Researcher: How does a small protein grip a strand edge that needs backbone hydrogen bonds but is flanked by greasy side chains? That is the problem posed by this DUF6173 family protein from Gammaproteobacteria.

The target sequence: MSISDFMENFHKNNQTMDQINRDIAKRQYEKESRQQLHENPILAIRPIIENQIRSFEASLEEKSFVGAWLASFGSQKLIFVENIQLEEPCLIIFHGKDENGALLSLIQHVSQLNFLLQACQLERDTPRTPIGFIHT

The starting 65-residue minibinder: SPFLSILLERDADGEARPPESEIPAESVFGLPARDITVSVEDDVLRIRFIDENGERRVITVRLRN

In silico complex, binder last:
């Protein structure tokens, strides 16, 4: 092997190792990004939940309010929803009032999310406030 | 239940009732955990547990009504 051949092979080997290192870094980044989406389901569901609830609210008559029936500890609970907090990575919090007007909050993991939206008629003079979405 | 669920209510006088919770026995947010407790003070939810290394951890969530 000549000195020239050695130097040429050395440069080719270094270029190949640099490409291998870049490919490993790319694959690691893609793996980490995929893992982040699996570990942060709030990012996946945020636009879906917001669009569905906003569309339902926009379809209501002016005197109607949004109620949500949520599974709660072996039963169902009706919440007159006021704010929905989307807490990364995986919690959703329904803030609102019960049938008696008392404040309540239900904190759930998004994997347990199962709710039915209902148009509710409340005999009140208070104007409906649009449901708020809080991202944290 | 394999998932955390917490219900916070107020009584007719506006006073906070004790939180009602379903707490997983062995995990929090998919992390191994034991001795899991929850508390709410001044609109801050705290989830306390002992991690897999035996260290005490706290996850803090501000309730934003």
């Amino acid at each position: 092997m000549s000195i020239s051949d050695f130097m040429e092979n050395f440069h080719k080997n270094n270029q190949t190792m640099d490409q291998i290192n870049r490919d490993i870094a790319k694959r690691q980044y893609e793996k980490e990004s995929r893992q982040q989406l699996h570990e942060n389901p709030i990012l996946a569901i945020r636009p879906i939940i917001e669009n569905q609830i906003r569309s339902f609210e926009a379809s209501l008559e002016e005197k109607s309010f949004v109620g949500a029936w949520l599974a709660s500890f072996g039963s169902q609970k009706l919440i007159f929803v006021e704010n929905i907090q989307l807490e990364e990575p995986c919690l959703i919090i329904f803030h609102g009032k019960d049938e008696n007007g008392a404040l309540l909050s239900l904190i759930q993991h998004v994997s347990q999310l199962n709710f039915l939206l209902q148009a509710c008629q409340l005999e009140r003079d208070t104007p409906r406030t649009p449901i708020g979405f809080i991202h944290t | 239940s394999p998932f955390l669920s917490i219900l916070l209510e107020r009584d007719a006088d506006g006073e906070a009732r004790p939180p009602e919770s379903e707490i997983p026995a062995e995990s929090v947010f998919g992390l191994p955990a034991r001795d899991i407790t929850v508390s709410v003070e001044d609109d801050v939810l705290r989830i306390r547990f002992i991690d897999e290394n035996g260290e005490r951890r706290v996850i803090t969530v501000r309730l934003r009504n």

Modeller: All structures and binding effects here are computed, not measured. The binder's first strand pairs with target Leu103, Ser105 and Ile107, while its tail lies by target Gln85 and His95. Each step mutates the reference, the best binder so far.

Researcher: Binder Ser5, in the first strand, touches target Phe73; loop residues Pro2 and Val28 have no steady contact. Are p.Pro2Val, p.Ser5Ala and p.Val28Leu expected to increase affinity?

Modeller: No; a decrease is expected. Ala5 still meets target Phe73, but contacts with target Leu103, Ser111 and Gln112 drop away elsewhere, with no obvious cause.

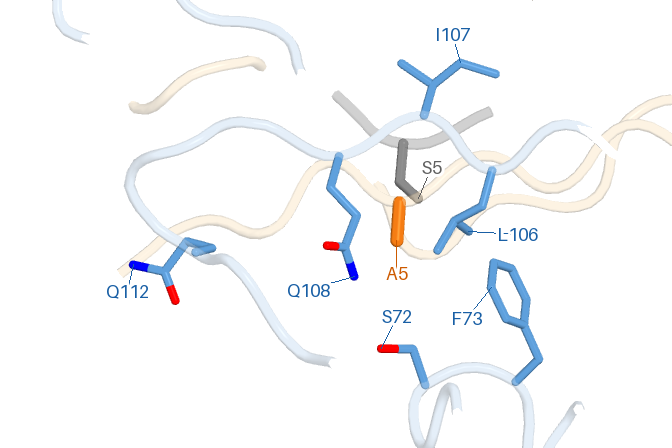
p.Ser5Ala near target Phe73, with the old side chain gray, the new one orange and target residues blue. The close-ups each come from a single predicted structure, whose polar contacts are dashed; the discussion ignores those that don't recur across predictions.

Researcher: Ser1 hydrogen-bonds to target Gln112. In the tail, Leu63 touches target His95, and Arg64 meets target Gln85, Ile134 and Thr136. Do p.Ser1Val, p.Leu63Met and p.Arg64His weaken or strengthen binding?

Modeller: They weaken it, in the prediction. Met63 shifts to target Ile93 and Ile107, and His64 loses target Thr136. Val1, lacking a hydroxyl, loses its hydrogen bond, which may contribute.

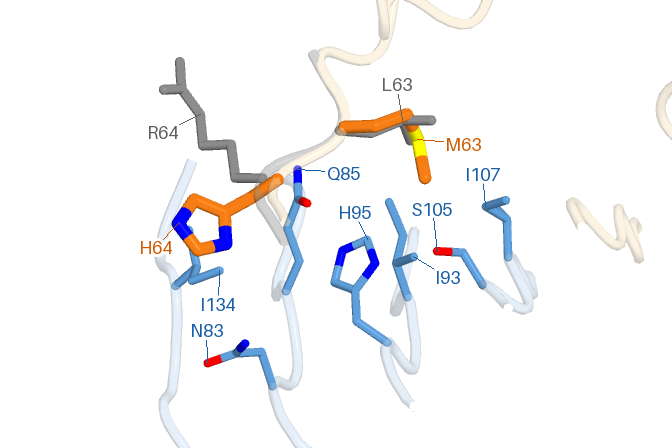
p.Arg64His and p.Leu63Met near target Gln85, Ile93 and His95.

Researcher: Glu9 forms a salt bridge with target Lys77. Is p.Glu9Asp worth it, with p.Ser5Lys by target Phe73 and p.Leu63Lys by target His95?

Modeller: Probably not; predicted binding falls sharply, and no reliable pose emerges. Placing two lysines near largely nonpolar surfaces may be costly.

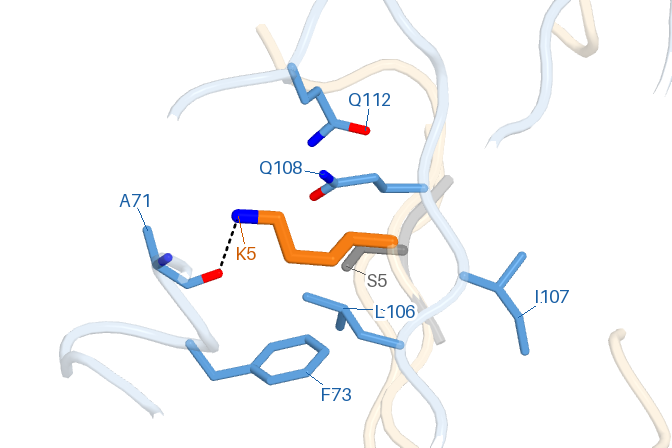
p.Ser5Lys near target Phe73 and Gln108.

Researcher: Loop residue Phe3 rests against target His109, Ser111 and Gln112; second-strand Glu20 and Glu22 touch target Phe73. Should p.Phe3Tyr, p.Glu20Asp and p.Glu22Asn, with the tail's p.Leu63His, raise affinity?

Modeller: No; a decrease is expected. Tyr3 keeps its partners, but His63 makes only glancing contact. Asp20 and Asn22 lose target Phe73, perhaps through shorter reach.

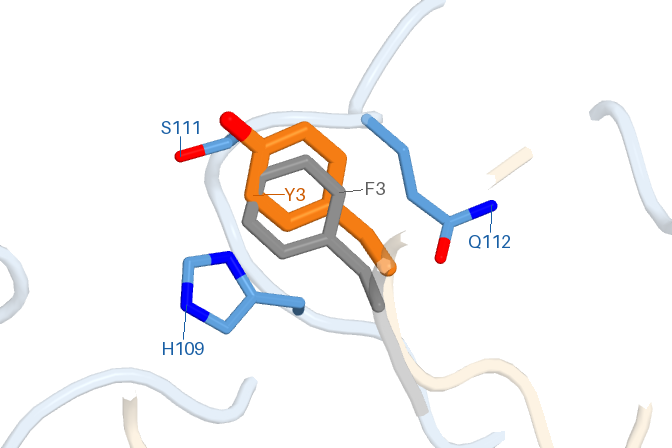
p.Phe3Tyr beside target His109, Ser111 and Gln112.

Researcher: Leu4 skims target residues 107–109 and Gln112, Asp11 has no steady partner, and Arg64's backbone bonds to target Gln85. Do p.Leu4Ile, p.Asp11Thr and p.Arg64Lys weaken or strengthen binding?

Modeller: Predicted binding weakens. All three positions keep their contact patterns, so the reason is unclear.

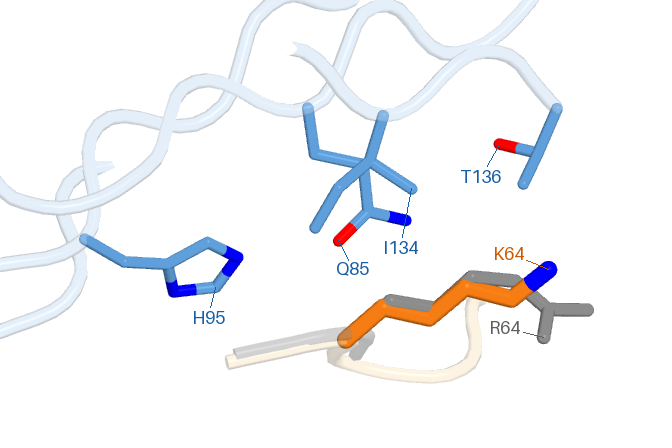
p.Arg64Lys near target Gln85, Ile134 and Thr136.

Researcher: Leu8 pairs with target Ser105 and leans on target Ile107; Arg10 pairs with target Leu103. Are p.Leu8Phe and p.Arg10Thr worthwhile, alongside p.Leu63Phe and p.Arg64Ala in the tail?

Modeller: Probably not; a large loss is predicted, with no dependable placement. Strand and tail change together, so no single mutation can be blamed.

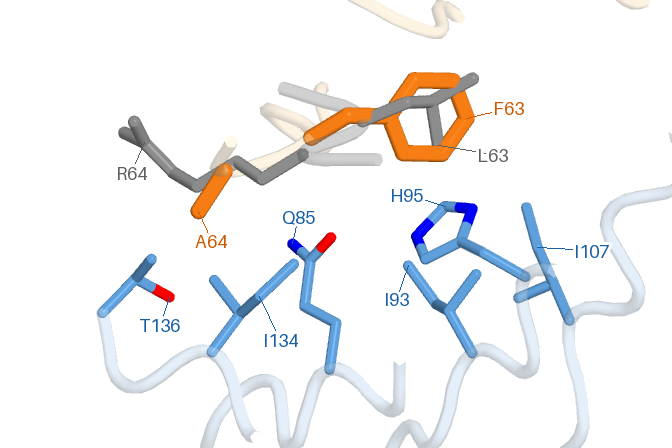
p.Arg64Ala and p.Leu63Phe near target Gln85, His95 and Ile134.

Researcher: Leu7 touches target Phe73, Lys77 and Leu106; Arg62's backbone bonds to target Gln85. Is higher affinity expected from p.Leu7Ala and p.Arg62Val, plus p.Leu8Met and p.Arg64His?

Modeller: No; a steep decrease is expected, and the pose becomes uncertain. Alanine probably cannot fill the space that Leu7 occupies.

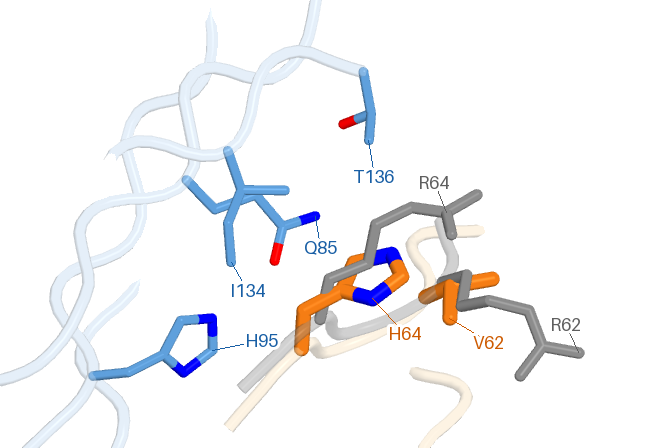
p.Arg64His and p.Arg62Val near target Gln85 and Ile134.

Researcher: Take Arg10, by target Leu103, and the tail along target Gln85 and His95. Do p.Arg10His, p.Arg62Lys, p.Leu63Asn and p.Arg64Tyr weaken or strengthen binding?

Modeller: They greatly weaken predicted binding. Without a trustworthy pose, I can only suspect that disturbing both regions costs too much.

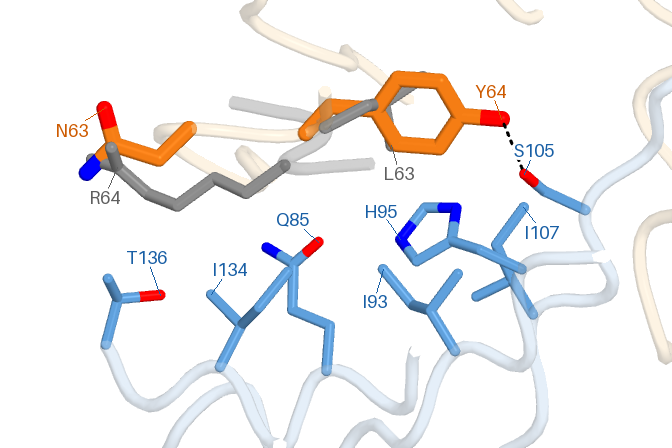
p.Arg64Tyr and p.Leu63Asn near target Gln85, Ile93 and His95.

Researcher: Loop residue Phe29 covers target Cys90 and Leu91. Is p.Phe29Leu worth it, with p.Leu8Met and p.Arg10Lys in the pairing strand and p.Glu22Asp by target Phe73?

Modeller: Probably not; predicted binding plunges and no clear arrangement remains. Each swap looks conservative, but together they may spoil the fit.

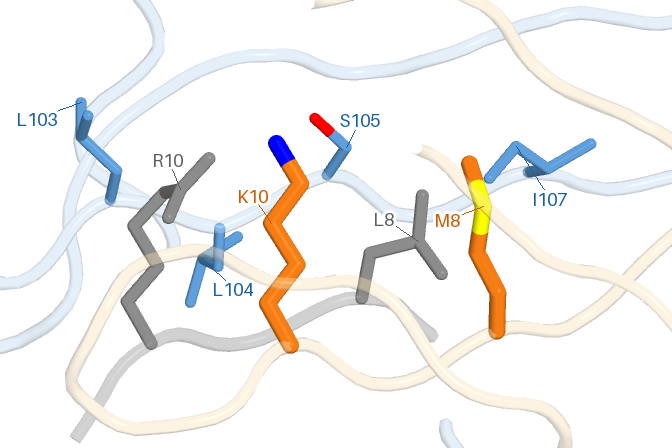
p.Leu8Met and p.Arg10Lys, overlaid on the reference pose, near target Leu103, Ser105 and Ile107.

Researcher: Ile6 pairs with and rests against target Ile107, between Ser5 and Leu7, which face target Phe73. Should p.Leu4Glu, p.Ser5Thr, p.Ile6Leu and p.Leu7Ala increase affinity?

Modeller: No; a large decrease is expected, without a credible complex. Leu7 again shrinks, and losing isoleucine's strand-favoring branching may add to the cost.

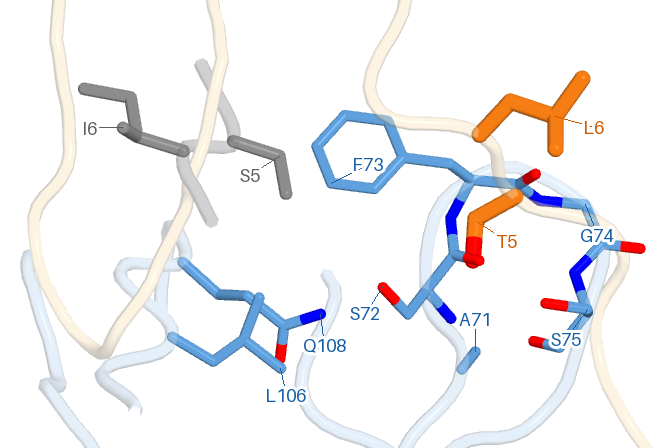
p.Ile6Leu and p.Ser5Thr, overlaid on the reference pose, near target Phe73 and Leu106.

Researcher: Asn65 touches target His95, and Leu8 lies against target Ser105 and Ile107. Do p.Leu8His, p.Asp11Val, p.Arg64Gln and p.Asn65Leu weaken or strengthen binding?

Modeller: They weaken it, as modelled. Leu65 keeps its contact, while Gln64 loses target Thr136. His8 retains the backbone bond but loses the side-chain packing, suggesting that this spot prefers leucine's nonpolar shape.

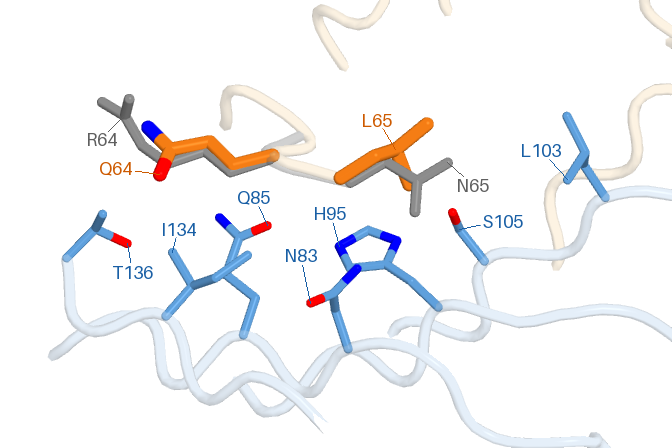
p.Arg64Gln and p.Asn65Leu near target Gln85, His95 and Ile134.

Researcher: Neither Pro2 nor loop residue Ala33 has a steady contact. Are p.Pro2Val and p.Ala33Gly worth it, with p.Asn65Gln by target His95?

Modeller: Probably not; predicted binding falls sharply. Val2 and Gln65 gain hydrogen bonds to target Ser111 and Ser105, respectively, but Phe3 loses target His109 and Ser111. Glycine might also loosen the fold.

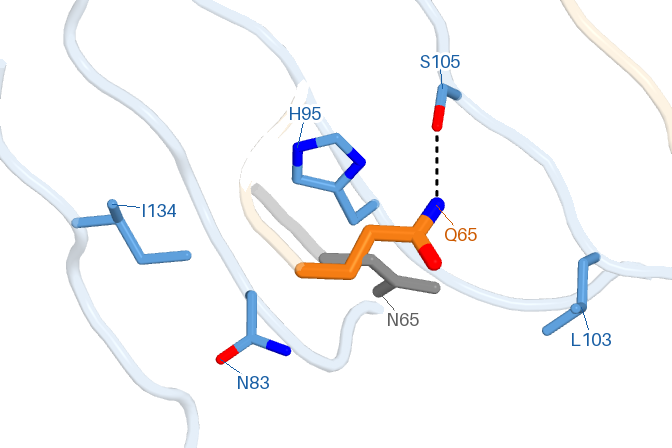
p.Asn65Gln near target His95 and Ser105.

Researcher: Glu20 touches target Phe73, and Ser21 grazes it. Are p.Glu20Asp and p.Ser21Val, with p.Asn65Asp by target His95, expected to increase affinity?

Modeller: No; a decrease is expected. Asp20 and Val21 preserve those contacts, but Asp65 leaves target His95. Its added charge may suit that spot poorly.

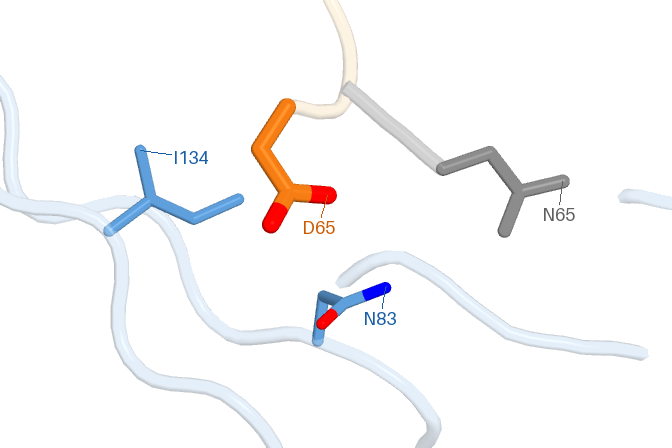
p.Asn65Asp near target Asn83 and Ile134, with the old binder overlaid on the new pose.

Researcher: Second-strand Glu15, Ala16 and Pro19 have no steady target contacts. Do p.Glu15Arg, p.Ala16Leu and p.Pro19Ile weaken or strengthen binding?

Modeller: They strengthen predicted binding, so this becomes the reference. Leu16 and Ile19 only brush target Ser105 and Leu104, respectively, and Glu9 trades its salt bridge for contact with target Leu104. Replacing proline may steady the strand, though no mutation is isolated.

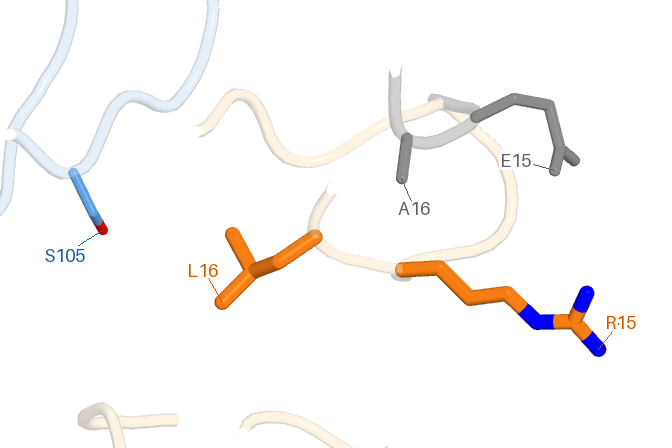
p.Ala16Leu and p.Glu15Arg near target Ser105, with the old binder overlaid on the new pose.

Researcher: Ser1 now just grazes target Gln112, while Ser5 and Glu20 touch target Phe73. Are p.Ser1Gln, p.Ser5Glu and p.Glu20Ile worth it?

Modeller: Probably not; a large loss is predicted. Glu5 hydrogen-bonds to target Phe73's backbone, but Ile20 hardly reaches that residue and Glu22 loses it. The new bond may not repay confining a charge.

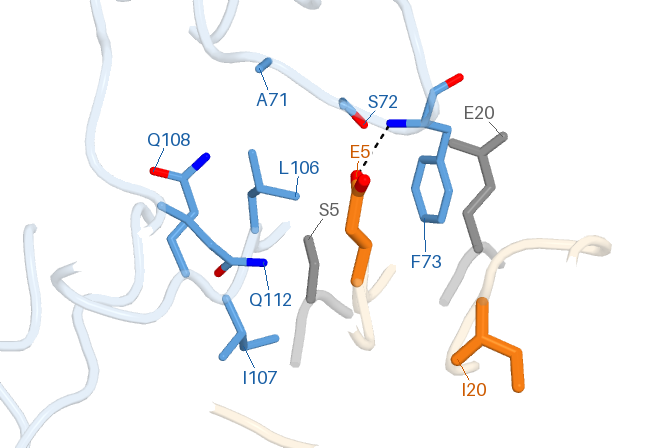
p.Ser5Glu and p.Glu20Ile near target Ser72 and Phe73.

Researcher: Leu7 now meets target Phe73, Leu104 and Leu106, Leu8 meets target Ser105 and Ile107, and Glu9 meets target Leu104. Should p.Leu7Tyr, p.Leu8Tyr and p.Glu9Met increase affinity?

Modeller: No; a steep decrease is expected, with no convincing pose. Two bulky rings may crowd the strand pairing.

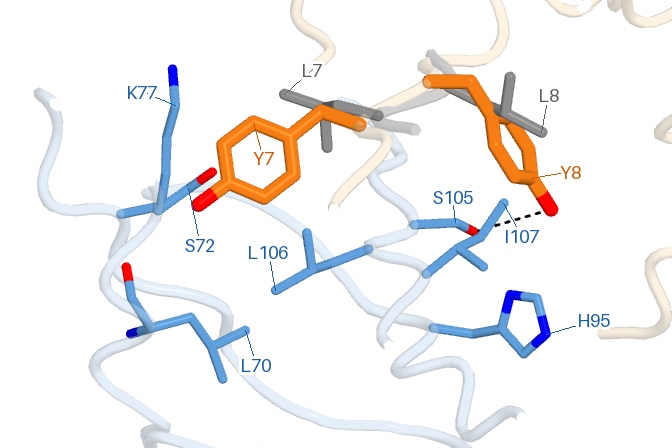
p.Leu7Tyr and p.Leu8Tyr near target Lys77, Leu106 and Ile107.

Researcher: Pro2 has no steady partner, Ser5 touches target Phe73, Leu16 brushes target Ser105, and Arg64 meets target Gln85 and Ile134. Do p.Pro2Val, p.Ser5Ala, p.Leu16Ala and p.Arg64Ala weaken or strengthen binding?

Modeller: Predicted binding strengthens, and all four enter the reference. Ala5 and Ala64 keep their contacts, while the restored Ala16 has none. Arginine seems dispensable because the bond to target Gln85 uses backbone. The gain itself is unexplained, and Val2, Ala5 and Ala64 all appeared in losing combinations, so context seems to matter.

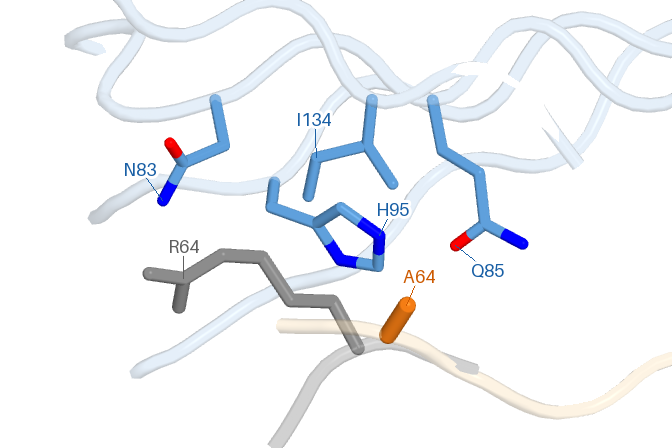
p.Arg64Ala near target Gln85 and Ile134.

Researcher: Loop residues Ala25, Val28 and Leu31 make no steady target contact. Are p.Ala25Glu, p.Val28Leu and p.Leu31Glu worth it?

Modeller: Not for binding; essentially no change is expected, probably because all three stay off the interface. The reference stands.

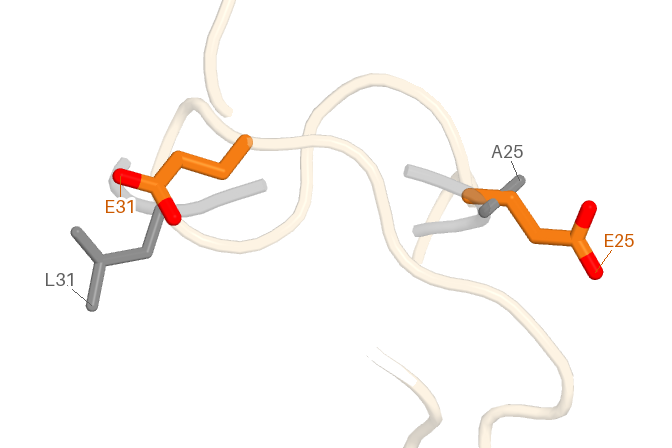
p.Leu31Glu and p.Ala25Glu, with no target residue close enough to draw.

Researcher: Which design is best overall?

Modeller: The reference carrying p.Pro2Val, p.Ser5Ala, p.Glu15Arg, p.Pro19Ile and p.Arg64Ala. It is predicted to bind far better than the start, with a confidently modelled interface.

Its sequence: SVFLAILLERDADGRARPIESEIPAESVFGLPARDITVSVEDDVLRIRFIDENGERRVITVRLAN

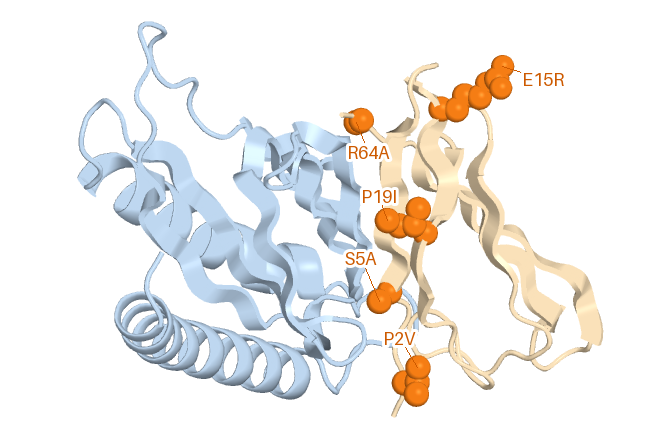
The final complex, target pale blue and binder pale orange, with side chains differing from the start as orange spheres.

Researcher: So what does this target want?

Modeller: The predictions favor backbone pairing from binder Leu4, Ile6, Leu8 and Arg10 to target His109, Ile107, Ser105 and Leu103. They favor medium aliphatic side chains at binder positions 6–8, with Leu7 against target Phe73, Leu104 and Leu106. Target Phe73 also takes a small residue at binder position 5 and the glutamates at 20 and 22. Binder Phe3 and Phe29 supply rings at the flanks. The tail holds target Gln85 through backbone, so alanine suffices at 64, while Leu63 and Asn65 are best retained. Behind the interface, the favored design has Arg15 and Ile19.

Since mutations always come in groups, the cautions are inferences: avoid charge at binder position 5, shrinking or enlarging Leu7, and replacing Leu8 or Arg10. An extra hydrogen bond is no guarantee of better predicted binding.